# Side-chain swaps in a nanobody designed against a LytTR family protein

Target sequence: MRVEIDPNIKEGEVIIRAPEFTKNITEIQELIKRQNATQKVMTFYSGSTEFYLEVGDILFFETEDRQVRAHTENQLYTTHQRLYELEENLPIEFIRISKSCIVNVNKILALTKSCRTA

Starting nanobody sequence: EVQLQASGGGLVQAGGSLRLSCAASGSIDEIVMMAWYRQSPGKERELVAKSSYDAKHYADSVKGRFTISNDAAKNTVDLQMNSLKPEDTAVYYCNAIYLQDGGEIWLIGEVWGQGTQVTVSS

In silico complex, binder last:
């Protein structure tokens, strides 16, 4: 197994070289995709303090008073991104369910009805 | 209990068209996302088209040829497939994310259909 560290790249990559495509390669690809989604890090704010969070820890995003808030189990953060930008950049488990809310369906089985405004 | 019923698959010649339909039934207050995935033998299931709250998304391999449309009144999503190619041969699965009334909360659910075979011959 060969591992190369390059500080000049923005995201890590995994290269699988094989003479043919097999079920074992498919299982490896699925595991890697789950790890990358869980380990994606984005910038958030609490007051004037900047935080770098793994997006997999976020339960949902909501918009209130022209501010996008990111909710975790322990704390509320803000982001400078709009919901439509987040929708394009977030992993597939984040589903936009309304004009004001994006939910991580891997973390949440229920949400308050305030998240869904008519 | 929520279920998805997919239909419309079959055998078609290259360059032909098919229309897939997926209907949701059961205790659903709102569908917030419906999607079509496909899976060929030996490959991962891949997203083909997704219709969510305010947007539609397509895989690059089907853009311009496939169109997703939904009817909220009937809780259905269709996939119109034009200019079909042999590489479009796969089992097509529909998928939905939905809300159920839980009193003061919404309950979020996910459901998959059983799949419908599409075979495109050269």
């Amino acid at each position: 197994m060969r591992v190369e560290i390059d500080p000049n790249i923005k995201e890590g990559e995994v290269i699988i070289r094989a003479p043919e495509f097999t079920k074992n390669i498919t299982e490896i690809q699925e595991l890697i995709k789950r790890q990358n989604a869980t380990q994606k890090v984005m910038t958030f704010y609490s007051g004037s303090t900047e935080f770098y969070l793994e997006v997999g820890d976020i339960l949902f995003f909501e918009t209130e008073d022209r501010q996008v808030r990111a909710h975790t189990e322990n704390q509320l953060y803000t982001t400078h991104q709009r919901l439509y930008e987040l929708e394009e950049n977030l992993p597939i488990e984040f589903i936009r369910i309304s004009k004001s809310c994006i939910v991580n369906v891997n973390k949440i089985l229920a949400l308050t009805k305030s998240c869904r405004t008519a | 209990e929520v279920q998805l019923q997919a239909s419309g698959g079959g055998l078609v010649q290259a360059g032909g068209s098919l229309r897939l339909s997926c209907a949701a039934s059961g205790s659903i207050d709102e569908i917030v996302m419906m999607a079509w995935y496909r899976q060929s033998p030996g490959k991962e299931r891949e997203l083909v088209a997704k219709s969510s709250y305010d947007a539609k998304h397509y895989a690059d391999s089907v853009k311009g040829r496939f169109t997703i449309s939904n009817d909220a009144a009937k809780n259905t999503v269709d996939l119109q497939m034009n200019s079909l190619k042999p590489e479009d041969t796969a089992v097509y699965y529909c998928n939905a994310i939905y809300l159920q009334d839980g009193g003061e909360i919404w309950l979020i659910g996910e459901v998959w259909g059983q799949g419908t075979q599409v075979t495109v011959s050269s």

The target was a LytTR family DNA-binding domain-containing protein from Pediococcus pentosaceus, possibly a single domain of it. All structures and outcomes described here were predicted by computation, and none was measured. Numbering is sequential along each chain and follows no antibody scheme.

The site consisted mainly of strands, with adjoining loops and a helix. In the starting model, the binder's CDR1 rested on target Ile95 and Ile97, while CDR2 reached target Glu87, Ser98 and Lys99. CDR3 paired backbone to backbone with target Leu109 and Leu111. Salt bridges joined binder Glu30, Glu44 and Asp101 to target Arg116, Lys33 and Lys113, respectively.

Each mutant was made from and compared with the current lead, the best design up to that point. All swaps were in the binder.

## 1. Glu30→Leu and Ile108→Pro

The swaps Glu30→Leu and Ile108→Pro were computed to be unfavorable, and the starting design was kept. Binder Glu30 had paired with target Arg116, and binder Ile108 had formed a backbone hydrogen bond with target Leu109. The mutant could not be placed reliably. Proline lacks an amide hydrogen and may have disrupted the backbone pairing, although removing the salt bridge could also have mattered.

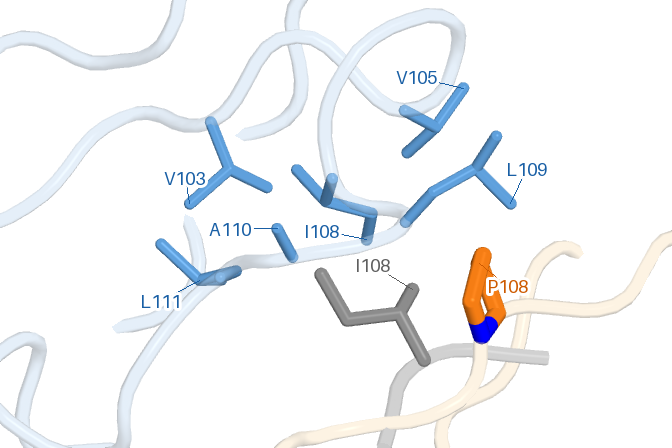
Ile108→Pro near target Val103, Leu109 and Leu111, with the old side chain gray, the new one orange and target residues blue. Each close-up shows one of several predicted models, with close polar atoms joined by dashes; the text goes by what most predictions agree on, which may be fewer bonds.

## 2. Trp106→Tyr and Ile108→Leu

Trp106→Tyr with Ile108→Leu left predicted binding essentially unchanged, and neither was adopted. Like tryptophan, tyrosine lay against target Lys113 and Arg116 and bonded through its backbone to target Leu111. Leucine kept the backbone bond to target Leu109 while packing against target Ile108 and Leu111. These conservative swaps were probably tolerated because the pairing survived.

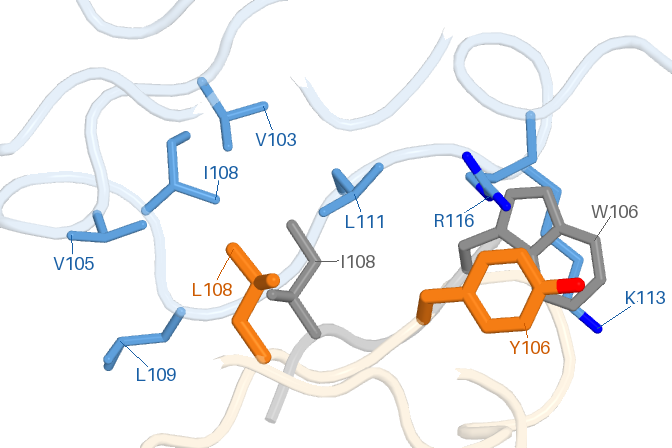
Trp106→Tyr and Ile108→Leu beside target Leu109, Leu111, Lys113 and Arg116.

## 3. Tyr53→Phe and Ile108→Arg

With Tyr53→Phe and Ile108→Arg, predicted affinity was lower, so the starting design remained the current lead. Binder Tyr53 had rested on target Ser98 and Lys99, and binder Ile108 on target Leu109. No dependable model of the new complex emerged. A charge among aliphatic side chains was a plausible cause, but its effect could not be separated from that of the missing hydroxyl.

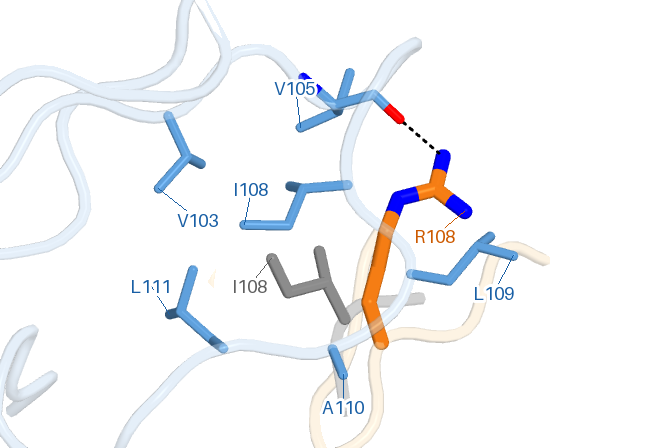
Ile108→Arg among target Val103, Val105, Leu109 and Leu111.

## 4. Ile97→Phe and Asp101→Gly

Ile97→Phe and Asp101→Gly gave a predicted gain, and this mutant became the current lead. Binder Ile97 had only grazed target Ile95, whereas phenylalanine packed against target Ile95 and Val105. Glycine gave up the salt bridge to target Lys113, but binder Glu104 gained a backbone bond to that residue. Binder Ile105 and Leu107 also met target Thr112 and Ala110, while binder Trp106 left target Arg116. Fuller hydrophobic packing, a more flexible loop, or both may have contributed.

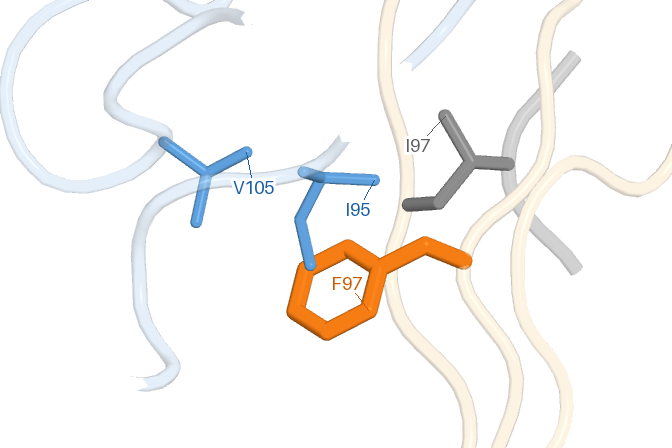
Ile97→Phe beside target Ile95 and Val105.

## 5. Phe97→Tyr and Glu104→Asp

Phe97→Tyr and Glu104→Asp were computed to be about neutral and were not carried forward. Tyrosine still covered target Ile95 and Val105, suggesting that either ring suited this patch. Binder residue 104 held target Lys113 through the backbone, a bond that survived the shorter side chain.

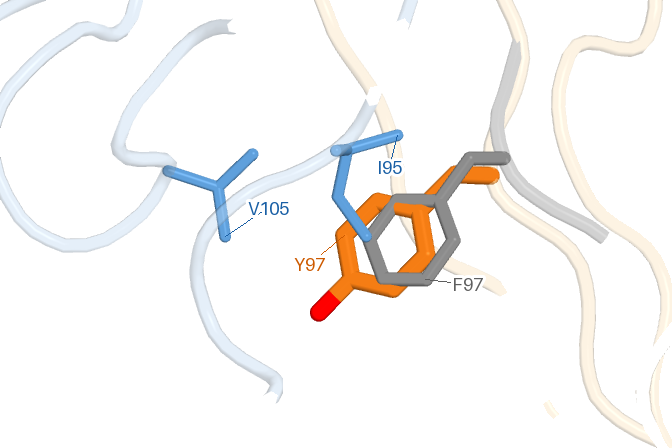
Phe97→Tyr next to target Ile95 and Val105.

## 6. Phe97→Arg and Trp106→Asp

Phe97→Arg with Trp106→Asp reduced predicted binding, and the current lead stood. Arginine still lay on target Ile95 and Val105. Aspartate kept the backbone bond to target Leu111 and, along with binder Glu30, formed a salt bridge to target Arg116. However, binder Gly103 and Ile105 lost their contacts with target Lys113 and Thr112. The new ion pairs apparently did not compensate for exchanging aromatic surfaces for charges, which are costly to remove from water.

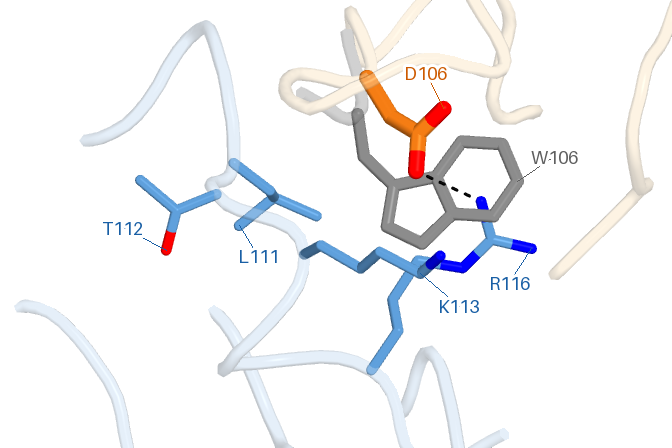
Trp106→Asp with target Leu111, Thr112, Lys113 and Arg116.

## 7. Glu30→Lys and Lys50→Arg

After Glu30→Lys and Lys50→Arg, predicted affinity was higher, and both entered the current lead. Binder Glu30 had by then no stable partner, whereas lysine hydrogen-bonded to the backbone of target Ile97. Binder Lys50 had only brushed target Glu87, but arginine bonded to the backbone of target Ile92 and Phe94 and leaned on the former. Both long donors seemed suited to reaching exposed carbonyls, though their contributions were not separated.

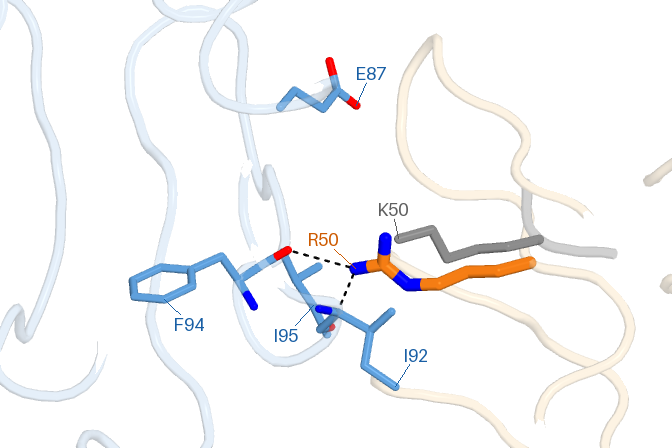
Lys50→Arg near target Glu87, Ile92, Phe94 and Ile95.

## 8. Lys30→Phe and Ala55→Asn

Lys30→Phe and Ala55→Asn brought a predicted loss and were discarded. Phenylalanine, with no side-chain donor, lost the bond to target Ile97 and found no lasting contact. Asparagine rested on target Glu87 as alanine had. Binder Tyr53 also lost its hydrogen bond to the backbone of target Lys99, so forfeited polar contacts may explain the result.

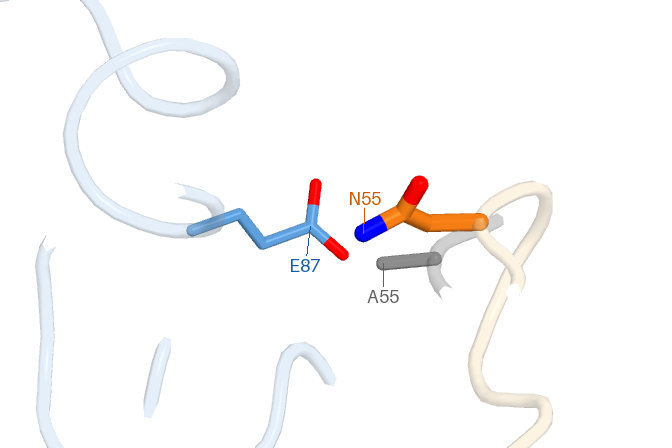
Ala55→Asn beside target Glu87.

## 9. Arg50→Pro and Tyr53→Gln

Arg50→Pro and Tyr53→Gln were computed to be strongly unfavorable, leaving the current lead in place. Proline still touched target Ile92 but could not reproduce arginine's hydrogen bonds. Glutamine kept none of tyrosine's hold on target Arg96, Ser98 and Lys99, and the binder shifted on the target. CDR2 had probably lost much of its anchorage.

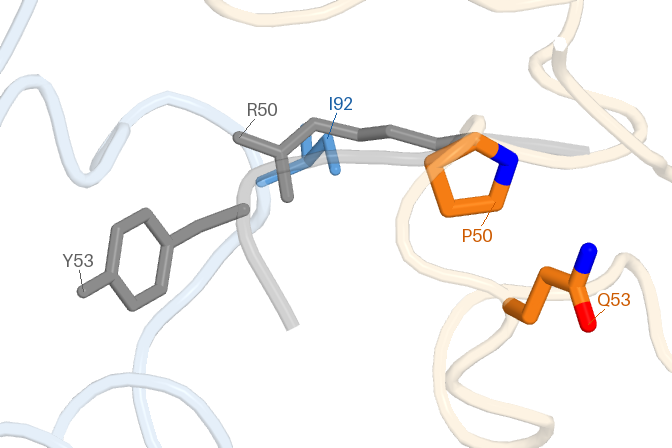
Arg50→Pro and Tyr53→Gln with target Ile92, the previous binder superimposed on the new pose.

## 10. Gly103→Ser and Glu104→Lys

The mutant carrying Gly103→Ser and Glu104→Lys had lower predicted affinity and was set aside. Serine lost glycine's backbone bond to target Lys113, although binder Lys104 kept its own and binder Gly102 gained one. Packing against target Thr112 and Val103 was also lost. The turn may have needed glycine's flexibility, or the new lysine may have been repelled by target Lys113.

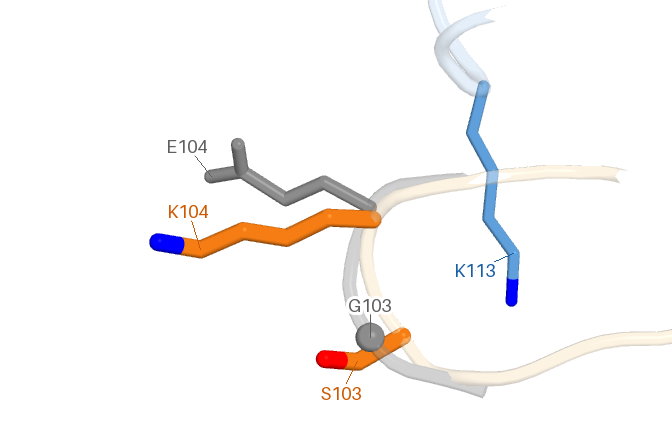
Gly103→Ser and Glu104→Lys near target Lys113.

## 11. Ser52→Tyr and Tyr53→Asp

Ser52→Tyr and Tyr53→Asp produced a large predicted loss and were not retained. Binder Ser52 had skirted target Glu87, Ile95 and Arg96, while binder Tyr53 had covered target Arg96, Ser98 and Lys99. The mutant's position was uncertain, so crowding at binder position 52 and removal of the neighboring ring remained only possible explanations.

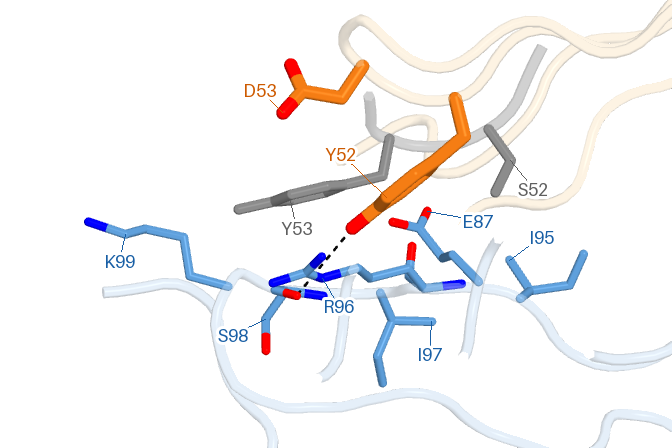
Ser52→Tyr and Tyr53→Asp with target Glu87 and Ile95 through Lys99.

## 12. Asp54→Gln and Glu104→Asp

Asp54→Gln with Glu104→Asp improved predicted binding, and the mutant became the current lead. The contacts did not explain this: binder residue 54 still only brushed target Glu87, and binder residue 104 kept its backbone bond to target Lys113. Since Glu104→Asp had belonged to a neutral pair in mutant 5, relief of repulsion between binder Asp54 and target Glu87 was a reasonable but unproven inference.

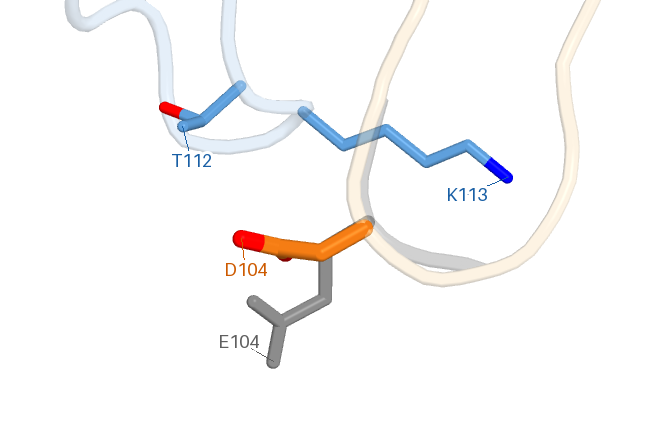
Glu104→Asp beside target Thr112 and Lys113.

## 13. Arg50→Lys and Ile108→Leu

With Arg50→Lys and Ile108→Leu, predicted affinity was much lower, and both were dropped. Lysine kept the charge but lost the hydrogen bonds to target Ile92 and Phe94. Leucine preserved the backbone pairing but packed against target Val105 in place of Val103, Leu109 and Leu111. Its tolerance in mutant 2 pointed toward the missing arginine as the larger cost, although that background had been different.

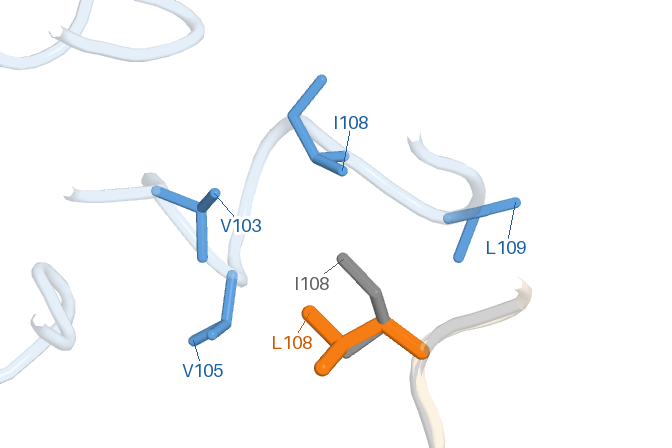
Ile108→Leu near target Val103, Val105 and Leu109, the previous binder superimposed on the new pose.

## 14. Val32→Pro and Leu99→Phe

Val32→Pro and Leu99→Phe sharply reduced predicted binding, so the current lead was kept. Proline retained valine's contact with target Ile97 but lost target Ile95. Phenylalanine pressed on target Ile97, which leucine had scarcely reached. Elsewhere, contacts appeared at target Ala110 and Ala118, while binder Ala55 and Ile108 stopped packing against target Glu87 and Leu111. A constrained CDR1 or the bulkier ring may have unsettled the fit.

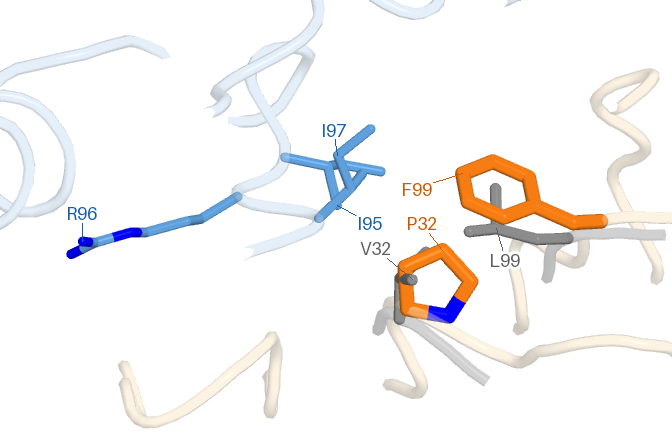
Val32→Pro and Leu99→Phe beside target Ile95, Arg96 and Ile97.

## 15. Leu99→Tyr and Gly103→Thr

Leu99→Tyr and Gly103→Thr were computed to be highly unfavorable and went no further. Binder Leu99 had lightly touched target Ile97, and binder Gly103 had bonded to target Lys113. The mutant yielded no trustworthy arrangement. Together with mutants 10 and 14, it suggested that a ring at binder position 99 or a side chain at 103 fitted poorly, though neither was tested alone.

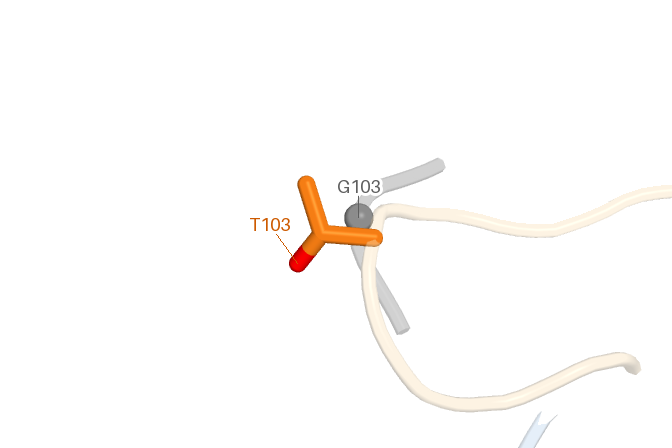
Gly103→Thr, with the mutant overlaid on the earlier design's pose and no target residue near enough to draw.

## 16. Ser52→Gly and Gly102→Phe

Ser52→Gly and Gly102→Phe yielded a predicted gain and were carried into the current lead. Neither made a substantial contact: glycine grazed target Glu87, and phenylalanine had no consistent partner. However, the backbones of binder Tyr53 and Gln54 now hydrogen-bonded to target Glu87, and binder Gln54 also bonded to target Arg96. Glycine may have let CDR2 settle more closely, although a contribution from the phenylalanine could not be excluded.

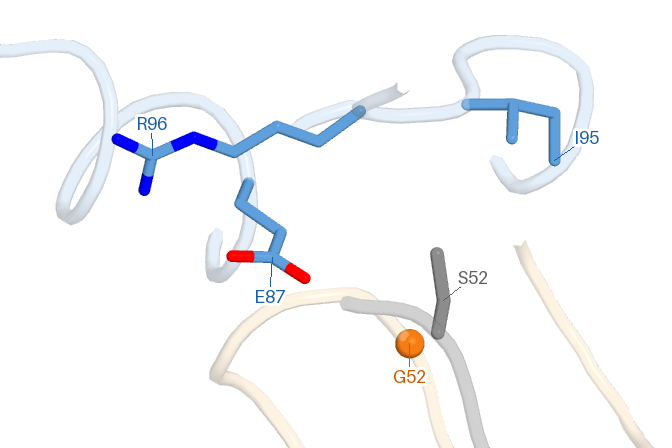
Ser52→Gly near target Glu87, Ile95 and Arg96.

## 17. Arg50→Phe and Ile108→Lys

Arg50→Phe with Ile108→Lys caused a large predicted loss, and the current lead was unchanged. The complex could not be modelled with any assurance. Phenylalanine could not supply arginine's hydrogen bonds to target Ile92 and Phe94, and lysine would have brought a charge toward target Val103, Leu109 and Leu111. Either mismatch could have been responsible.

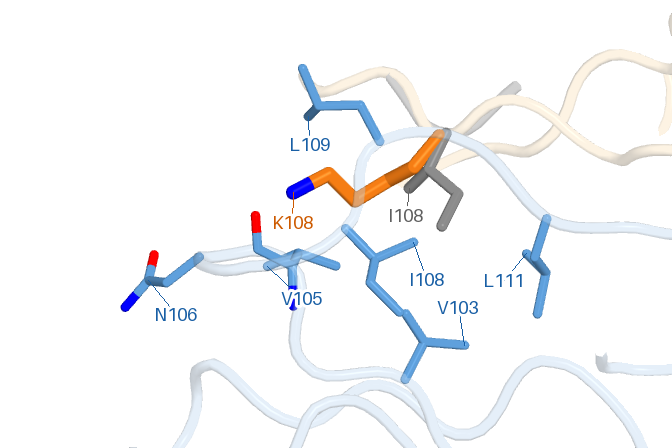
Ile108→Lys near target Val103, Val105, Leu109 and Leu111, with the mutant overlaid on the earlier design's pose.

## The final design and the target's preferences

Mutant 16 was the best design overall, with a confidently modelled interface and much higher predicted affinity than the start. It carried Glu30→Lys, Lys50→Arg, Ser52→Gly, Asp54→Gln, Ile97→Phe, Asp101→Gly, Gly102→Phe and Glu104→Asp.

Final sequence: EVQLQASGGGLVQAGGSLRLSCAASGSIDKIVMMAWYRQSPGKERELVARSGYQAKHYADSVKGRFTISNDAAKNTVDLQMNSLKPEDTAVYYCNAFYLQGFGDIWLIGEVWGQGTQVTVSS

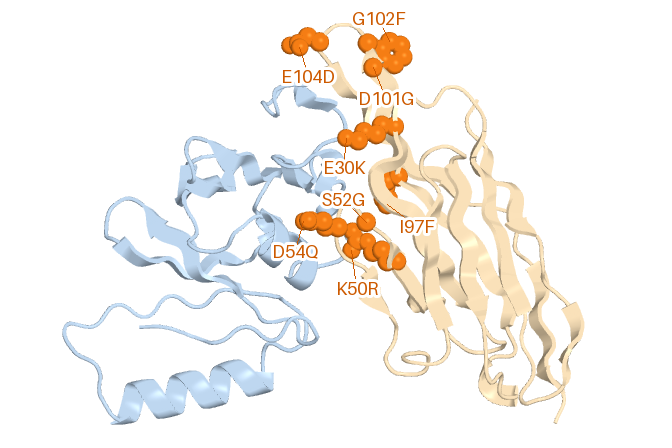
The whole final complex, with the target pale blue, the binder pale orange and side chains that differ from the start as orange spheres.

Because the swaps came in pairs, preferences at single positions remained inferences. The predictions favored a binder that engaged the target's exposed backbone. Binder positions 104, 106 and 108 paired with target Lys113, Leu111 and Leu109, while binder Lys30 donated a hydrogen bond to target Ile97. At binder position 50, only arginine among the residues tried bonded to target Ile92 and Phe94.

They also favored hydrophobic cover for the target's strands: binder Val32 and Met33 on target Ile95, an aromatic ring at binder position 97 over target Ile95 and Val105, and an aliphatic residue, preferably isoleucine, at binder position 108. Rings at binder positions 53 and 106 suited the long side chains of target Lys99 and Lys113. Near target Glu87, the preferred binder had glycine at 52 and an uncharged residue at 54.

The changes to avoid, judging by the predicted losses they accompanied, were proline at binder positions 32, 50 or 108, charge at 97, 106 or 108, rings at 30, 52 or 99, and replacement of binder Arg50, Tyr53 or Gly103. Overall, the predictions favored backbone hydrogen bonds and close nonpolar packing over added salt bridges.